Interviewer: The target is cofilin: MEYVLLSRSGVAVADASLGAFNDLKLGKKYKFIIFKLNDSKTEIVVEETSTEQDYDAFLEKLPENDCKYAIYDFEYEIGNGEGKRSKIVFFTWSPDTAPIRAKMVYASSKDALRKALNGISTDIQGTDFSEVAYESVLETVSRGAGSH

The starting antibody Fv, numbered sequentially along each chain, is: VH: DVQLQESGPSLVKPSQTLSLTCSVTGDSIKNKFWSWIRKFPGNRLEYMGFVKGPTLIYYNPSLKSRISITRDTSKNQYYLDLNSVTTEDTATYYCANRSLKYWGQGTLVTVSA VL: DIVLTQSPATLSVTPGNSVSLSCRASQSIGSQLHWYQQKSHESPRLLIKYASQLMSGIPSRFSGSGSGTDFTLSINSVETEDFGMYFCQQSYGILRTFGGGTKLEIK

Designer: All structures and binding effects here are computed, not measured.

Interviewer: Is light Gly93Ser likely to improve, impair or maintain binding?

Designer: It likely maintains binding. Glycine at this CDR-L3 position makes no steady contact, and serine only grazes target Glu135. The starting design remains the reference, the best design so far.

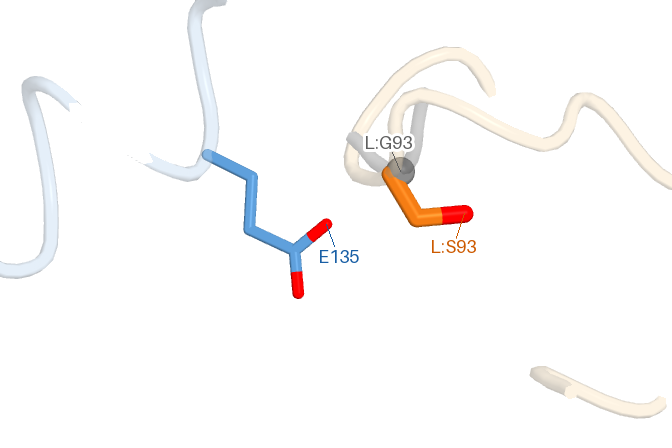
Light Gly93Ser near target Glu135, with the old binder laid onto the new pose, the old side chain gray, the new one orange and target residues blue. The close-ups each come from a single predicted structure, whose polar contacts are dashed; the text counts only contacts that most of the models share.

Interviewer: How does heavy Lys32Arg alter the interaction?

Designer: The predicted strength is about the same. Both CDR-H1 side chains rest against target Glu60. Arginine adds a salt bridge there, and the pose shifts, bringing new light-chain contacts. However, it also approaches the like charge of target Lys61, which may offset the gains. The reference stays.

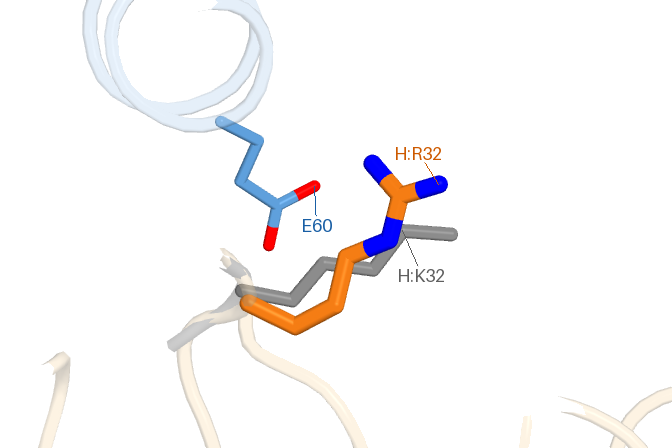
Heavy Lys32Arg beside target Glu60.

Interviewer: With heavy Phe33Tyr, Pro54Lys and Leu56Ser, plus light Ile94Asn, would the complex be more or less stable?

Designer: Far less stable, by prediction, so the candidate is dropped. In the reference, heavy Phe33 lies against target Leu59 and Glu60, heavy Pro54 against target Glu64, and heavy Leu56 against target Phe129, while light Ile94 skims target Glu135. Serine could cost hydrophobic contact, but the candidate cannot be placed reliably, and no single edit can be blamed.

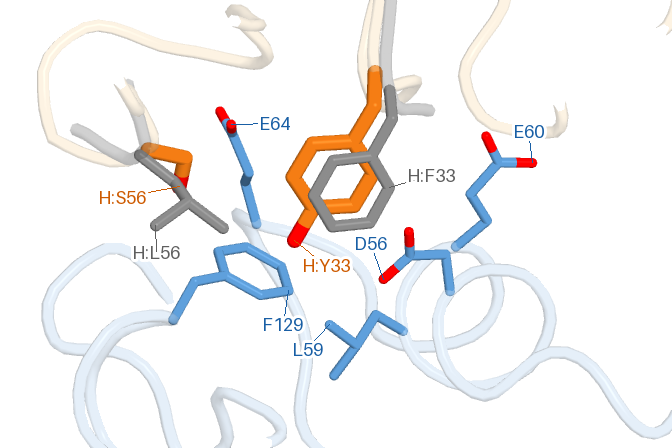
Heavy Phe33Tyr and Leu56Ser with target Asp56, Leu59, Glu60, Glu64 and Phe129.

Interviewer: Up, down or flat: binding after heavy Phe33Leu and light Tyr50Phe?

Designer: Flat, as modelled. Leucine keeps the backbone hydrogen bond to target Glu60 and trades target Leu59 for Phe129. In CDR-L2, phenylalanine still meets target Asp54 but leaves Gln53. Heavy Gly53 also loses its backbone bond to target Glu64. The reference is unchanged.

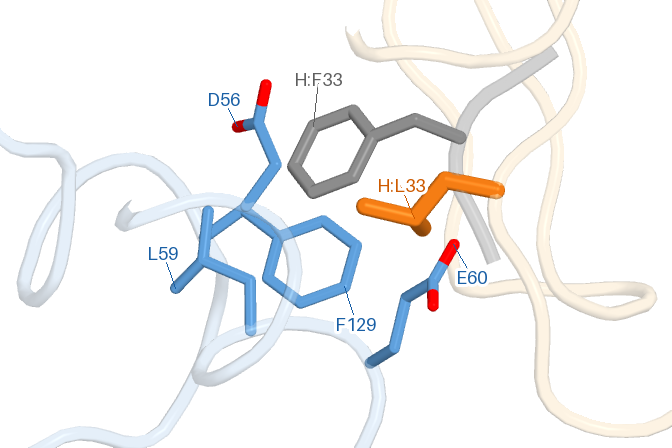
Heavy Phe33Leu with target Asp56, Leu59, Glu60 and Phe129.

Interviewer: Do heavy Pro54Ala and Ile57Lys improve binding, or are they a liability?

Designer: They improve predicted binding, and both CDR-H2 edits enter the reference. Proline only leans on target Glu64. Alanine has the backbone NH that proline lacks and hydrogen-bonds to that glutamate, while heavy Gly53 gives up its own bond. Heavy position 57 makes no steady contact either way, so alanine is the plausible cause, though the pair is not separated.

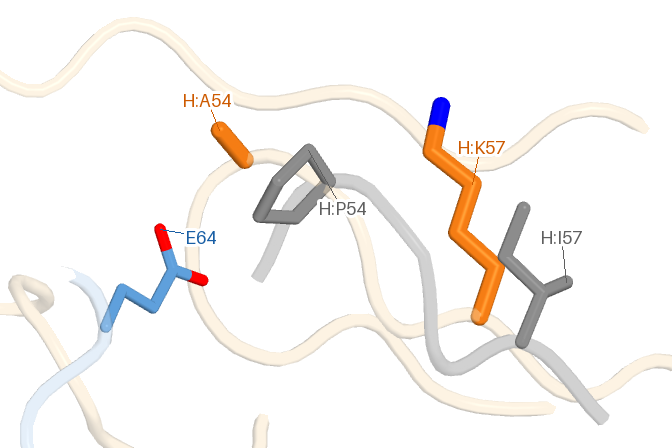
Heavy Pro54Ala and Ile57Lys with target Glu64.

Interviewer: What is your estimate for heavy Lys32Asp: improved, impaired or maintained binding?

Designer: Likely impaired, and severely. Lysine lies against target Glu60, whereas the aspartate candidate has no dependable pose. Since arginine is tolerated here, repulsion between the acids is a reasonable inference. Lysine stays.

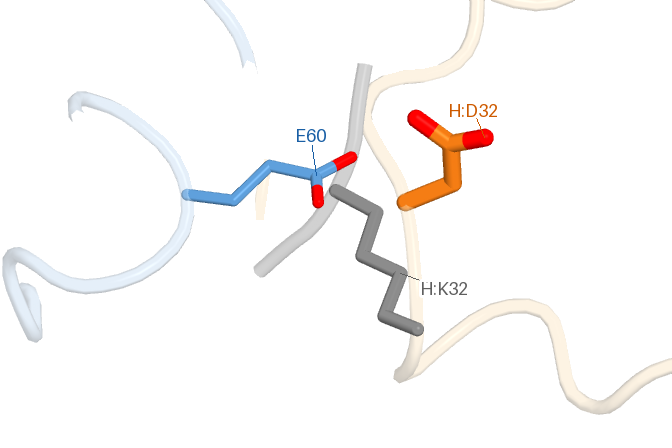
Heavy Lys32Asp beside target Glu60.

Interviewer: What happens to the interaction with heavy Lys30Thr and Thr55Ala, plus light Gln32Arg and Arg96Asp?

Designer: It is predicted to be enhanced, and this becomes the reference. Heavy Thr55 hardly reaches target Glu64, but alanine bonds through its backbone to that glutamate and to the backbone of target Phe129, and sits against target Trp93. Nearby, heavy Lys52 gains a bond to the target Glu60 backbone, and heavy Leu56 meets target Leu62 and Trp93. A smaller residue may let CDR-H2 settle closer.

In CDR-L1, arginine lies against target Tyr134, which glutamine only brushes. Heavy position 30 remains out of contact. There are losses too: light Arg96Asp removes a salt bridge to target Asp56, and heavy Phe33 loses its backbone bond to target Glu60. The credit belongs to the set.

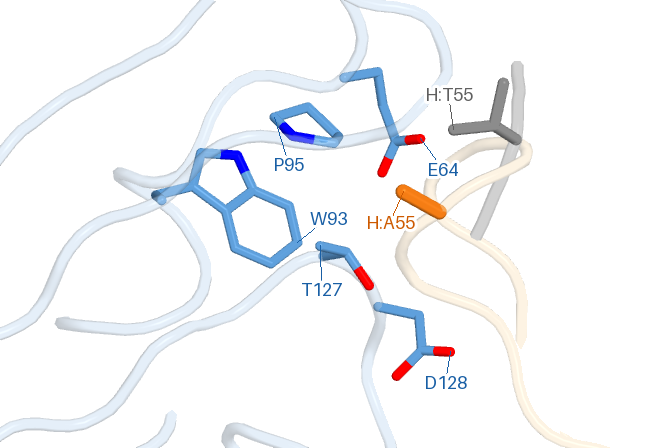
Heavy Thr55Ala with target Glu64, Trp93, Pro95, Thr127 and Asp128, the old binder laid onto the new pose.

Interviewer: If light Tyr92His went in, would the complex be more or less stable?

Designer: More stable, in the prediction, so histidine is carried forward. Tyrosine in CDR-L3 touches target Tyr134, Glu135 and Leu138, while histidine retains only Glu135. The contacts don't explain the gain.

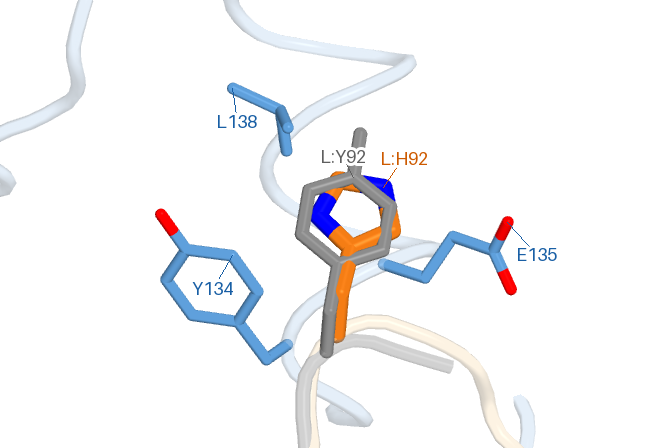
Light Tyr92His with target Tyr134, Glu135 and Leu138.

Interviewer: Is binding up, down or flat after heavy Phe33Leu alone?

Designer: Predicted binding is up, and leucine joins the reference. It gives up phenylalanine's contact with target Leu59, stays against Glu60 and restores the backbone bond there. That may explain the earlier flat result, when the reference still had this bond, although that candidate also carries light Tyr50Phe.

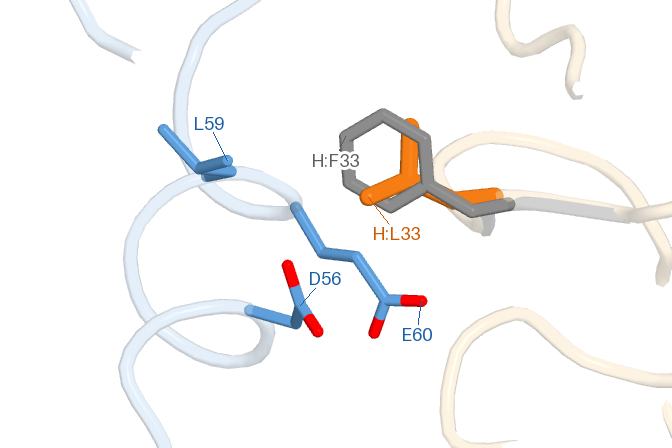
Heavy Phe33Leu with target Asp56, Leu59 and Glu60.

Interviewer: Are heavy Asn31Ser and Lys32Met, with light Gly30Thr and Arg32Gly, an improvement or a liability?

Designer: A large predicted liability, so none is kept. The edited heavy residues meet target Glu60 much as before, and light Thr30 makes fuller contact with target Glu77. But light Gly32 loses target Tyr134, and heavy Ala54, Ala55 and Leu56 lose their backbone bonds to target Glu64. New salt bridges elsewhere apparently cannot compensate.

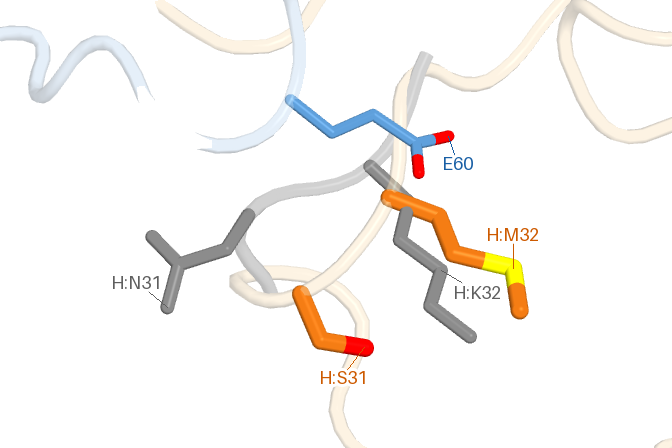
Heavy Lys32Met and Asn31Ser beside target Glu60.

Interviewer: Would you expect heavy Ala54Leu with light Arg32Tyr to improve, impair or maintain binding?

Designer: They likely impair it greatly, and the reference stands. Leucine keeps the backbone bond to target Glu64 and adds contact with target Thr97, while tyrosine, like arginine, rests on target Tyr134. These contacts don't account for the drop, and either edit could be responsible.

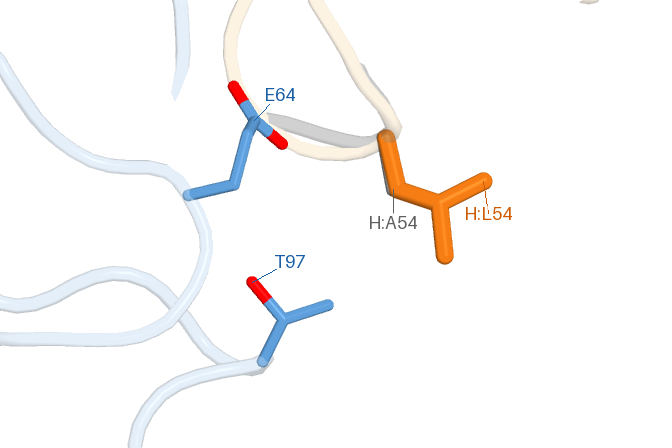
Heavy Ala54Leu with target Glu64 and Thr97.

Interviewer: How do heavy Lys52Ile and Ala55Lys, with light Gly30His and His92Glu, change the interaction?

Designer: The modelled interaction is diminished, with a different pose, so the reference holds. Heavy position 52 exchanges hydrogen bonds to the backbone of target Glu60 and Leu62 for contact with Phe129. Heavy Lys55 meets target Asp128 in place of alanine's partners. Light His30 gains a hydrogen bond to target Glu77, but light Glu92 loses target Glu135, perhaps through charge repulsion.

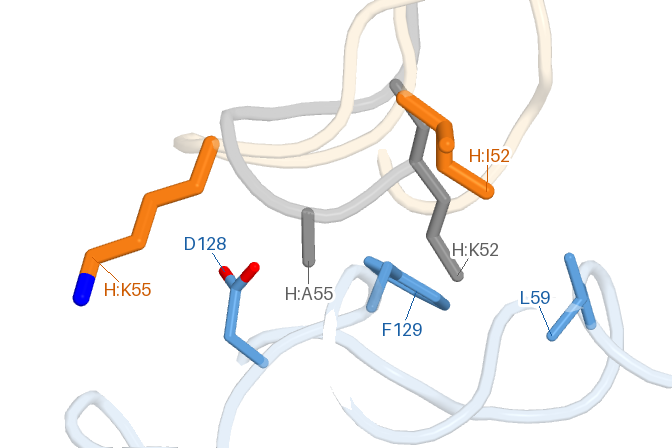
Heavy Lys52Ile and Ala55Lys with target Leu59, Asp128 and Phe129, the old binder laid onto the new pose.

Interviewer: Would heavy Tyr58Leu and light Gly93Ser make the complex more or less stable?

Designer: About equally stable, as computed, and neither is adopted. Leucine covers target Phe129 as tyrosine does, suggesting that this CDR-H2 position needs no ring. Serine, like glycine, only skims target Glu135. Contacts gained nearby bring no evident benefit.

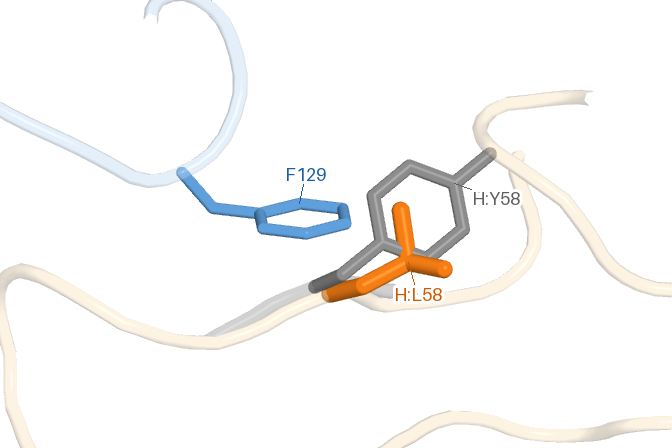
Heavy Tyr58Leu beside target Phe129.

Interviewer: Up, down or flat after heavy Ala55Thr and Lys57Ile, plus light Arg32Gln and His92Tyr?

Designer: Sharply down, by prediction, so these returns to starting residues are discarded. Threonine keeps target Trp93 and Phe129 and adds Pro95 and Thr97, but both it and heavy Leu56 lose their backbone bonds to target Glu64. Heavy Ile57 and light Gln32 change little, and light Tyr92 regains its broader contacts. The lost bonds may matter most, though no edit is isolated.

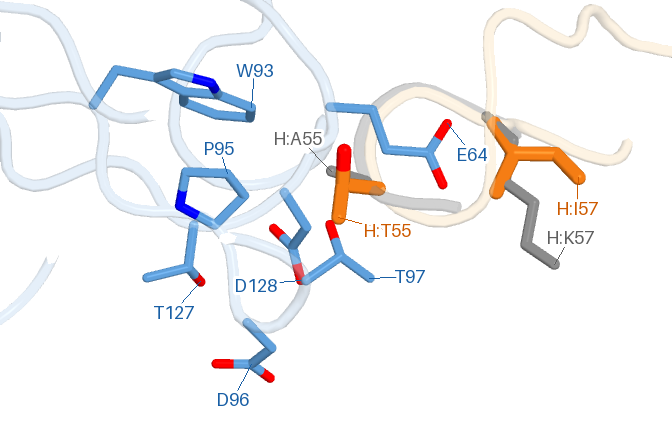
Heavy Ala55Thr and Lys57Ile with target Glu64, Trp93, Pro95, Thr97 and neighbouring residues.

Interviewer: Does light Arg32Trp improve binding, or is it a liability?

Designer: It's a predicted liability, so arginine stays. Tryptophan keeps contact with target Tyr134, adds a hydrogen bond to it and reaches target Tyr55, yet light Ile94 loses target Phe129. The bulky ring may disturb how neighbouring CDR-L3 sits.

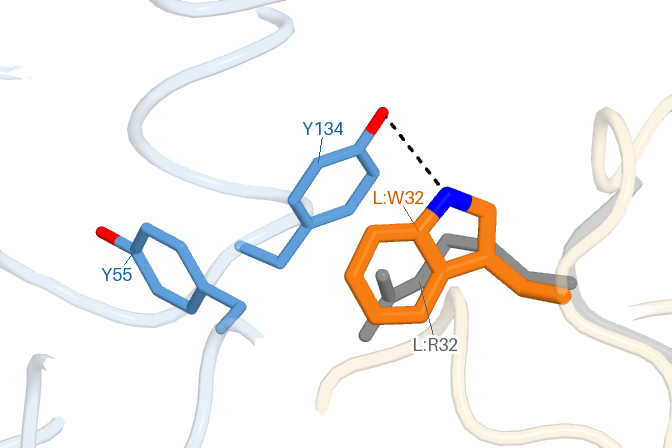
Light Arg32Trp with target Tyr55 and Tyr134.

Interviewer: Which design is best overall?

Designer: The one carrying heavy Lys30Thr, Phe33Leu, Pro54Ala, Thr55Ala and Ile57Lys, with light Gln32Arg, Tyr92His and Arg96Asp. It is predicted to bind far better than the start, with a confidently modelled interface.

Its sequence is: VH: DVQLQESGPSLVKPSQTLSLTCSVTGDSITNKLWSWIRKFPGNRLEYMGFVKGAALKYYNPSLKSRISITRDTSKNQYYLDLNSVTTEDTATYYCANRSLKYWGQGTLVTVSA VL: DIVLTQSPATLSVTPGNSVSLSCRASQSIGSRLHWYQQKSHESPRLLIKYASQLMSGIPSRFSGSGSGTDFTLSINSVETEDFGMYFCQQSHGILDTFGGGTKLEIK

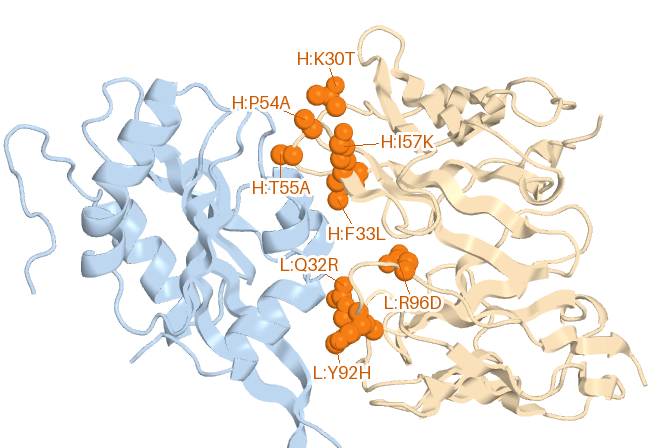
The final complex, with cofilin pale blue, the binder pale orange and side chains that differ from the start as orange spheres.

Interviewer: What does this target want from a binder?

Designer: The predictions favor a CDR-H2 whose backbone at heavy positions 54 to 56 hydrogen-bonds to target Glu64, with small alanines at 54 and 55. Heavy Lys52 holds the target backbone, and hydrophobic side chains at heavy 50, 56 and 58 and light 94 surround target Phe129. Beside target Glu60, they favor a positive charge at heavy 32 and leucine at heavy 33, while heavy Arg98 pairs with target Asp56.

On the light chain, they favor Arg32 against target Tyr134 and His92 against target Glu135, with light Ser31 and Tyr50 hydrogen-bonding to target Glu77 and Asp54, respectively. They disfavor aspartate at heavy 32 and tryptophan at light 32. Larger residues at heavy 54 and 55 also look risky, though that evidence comes only from combined edits.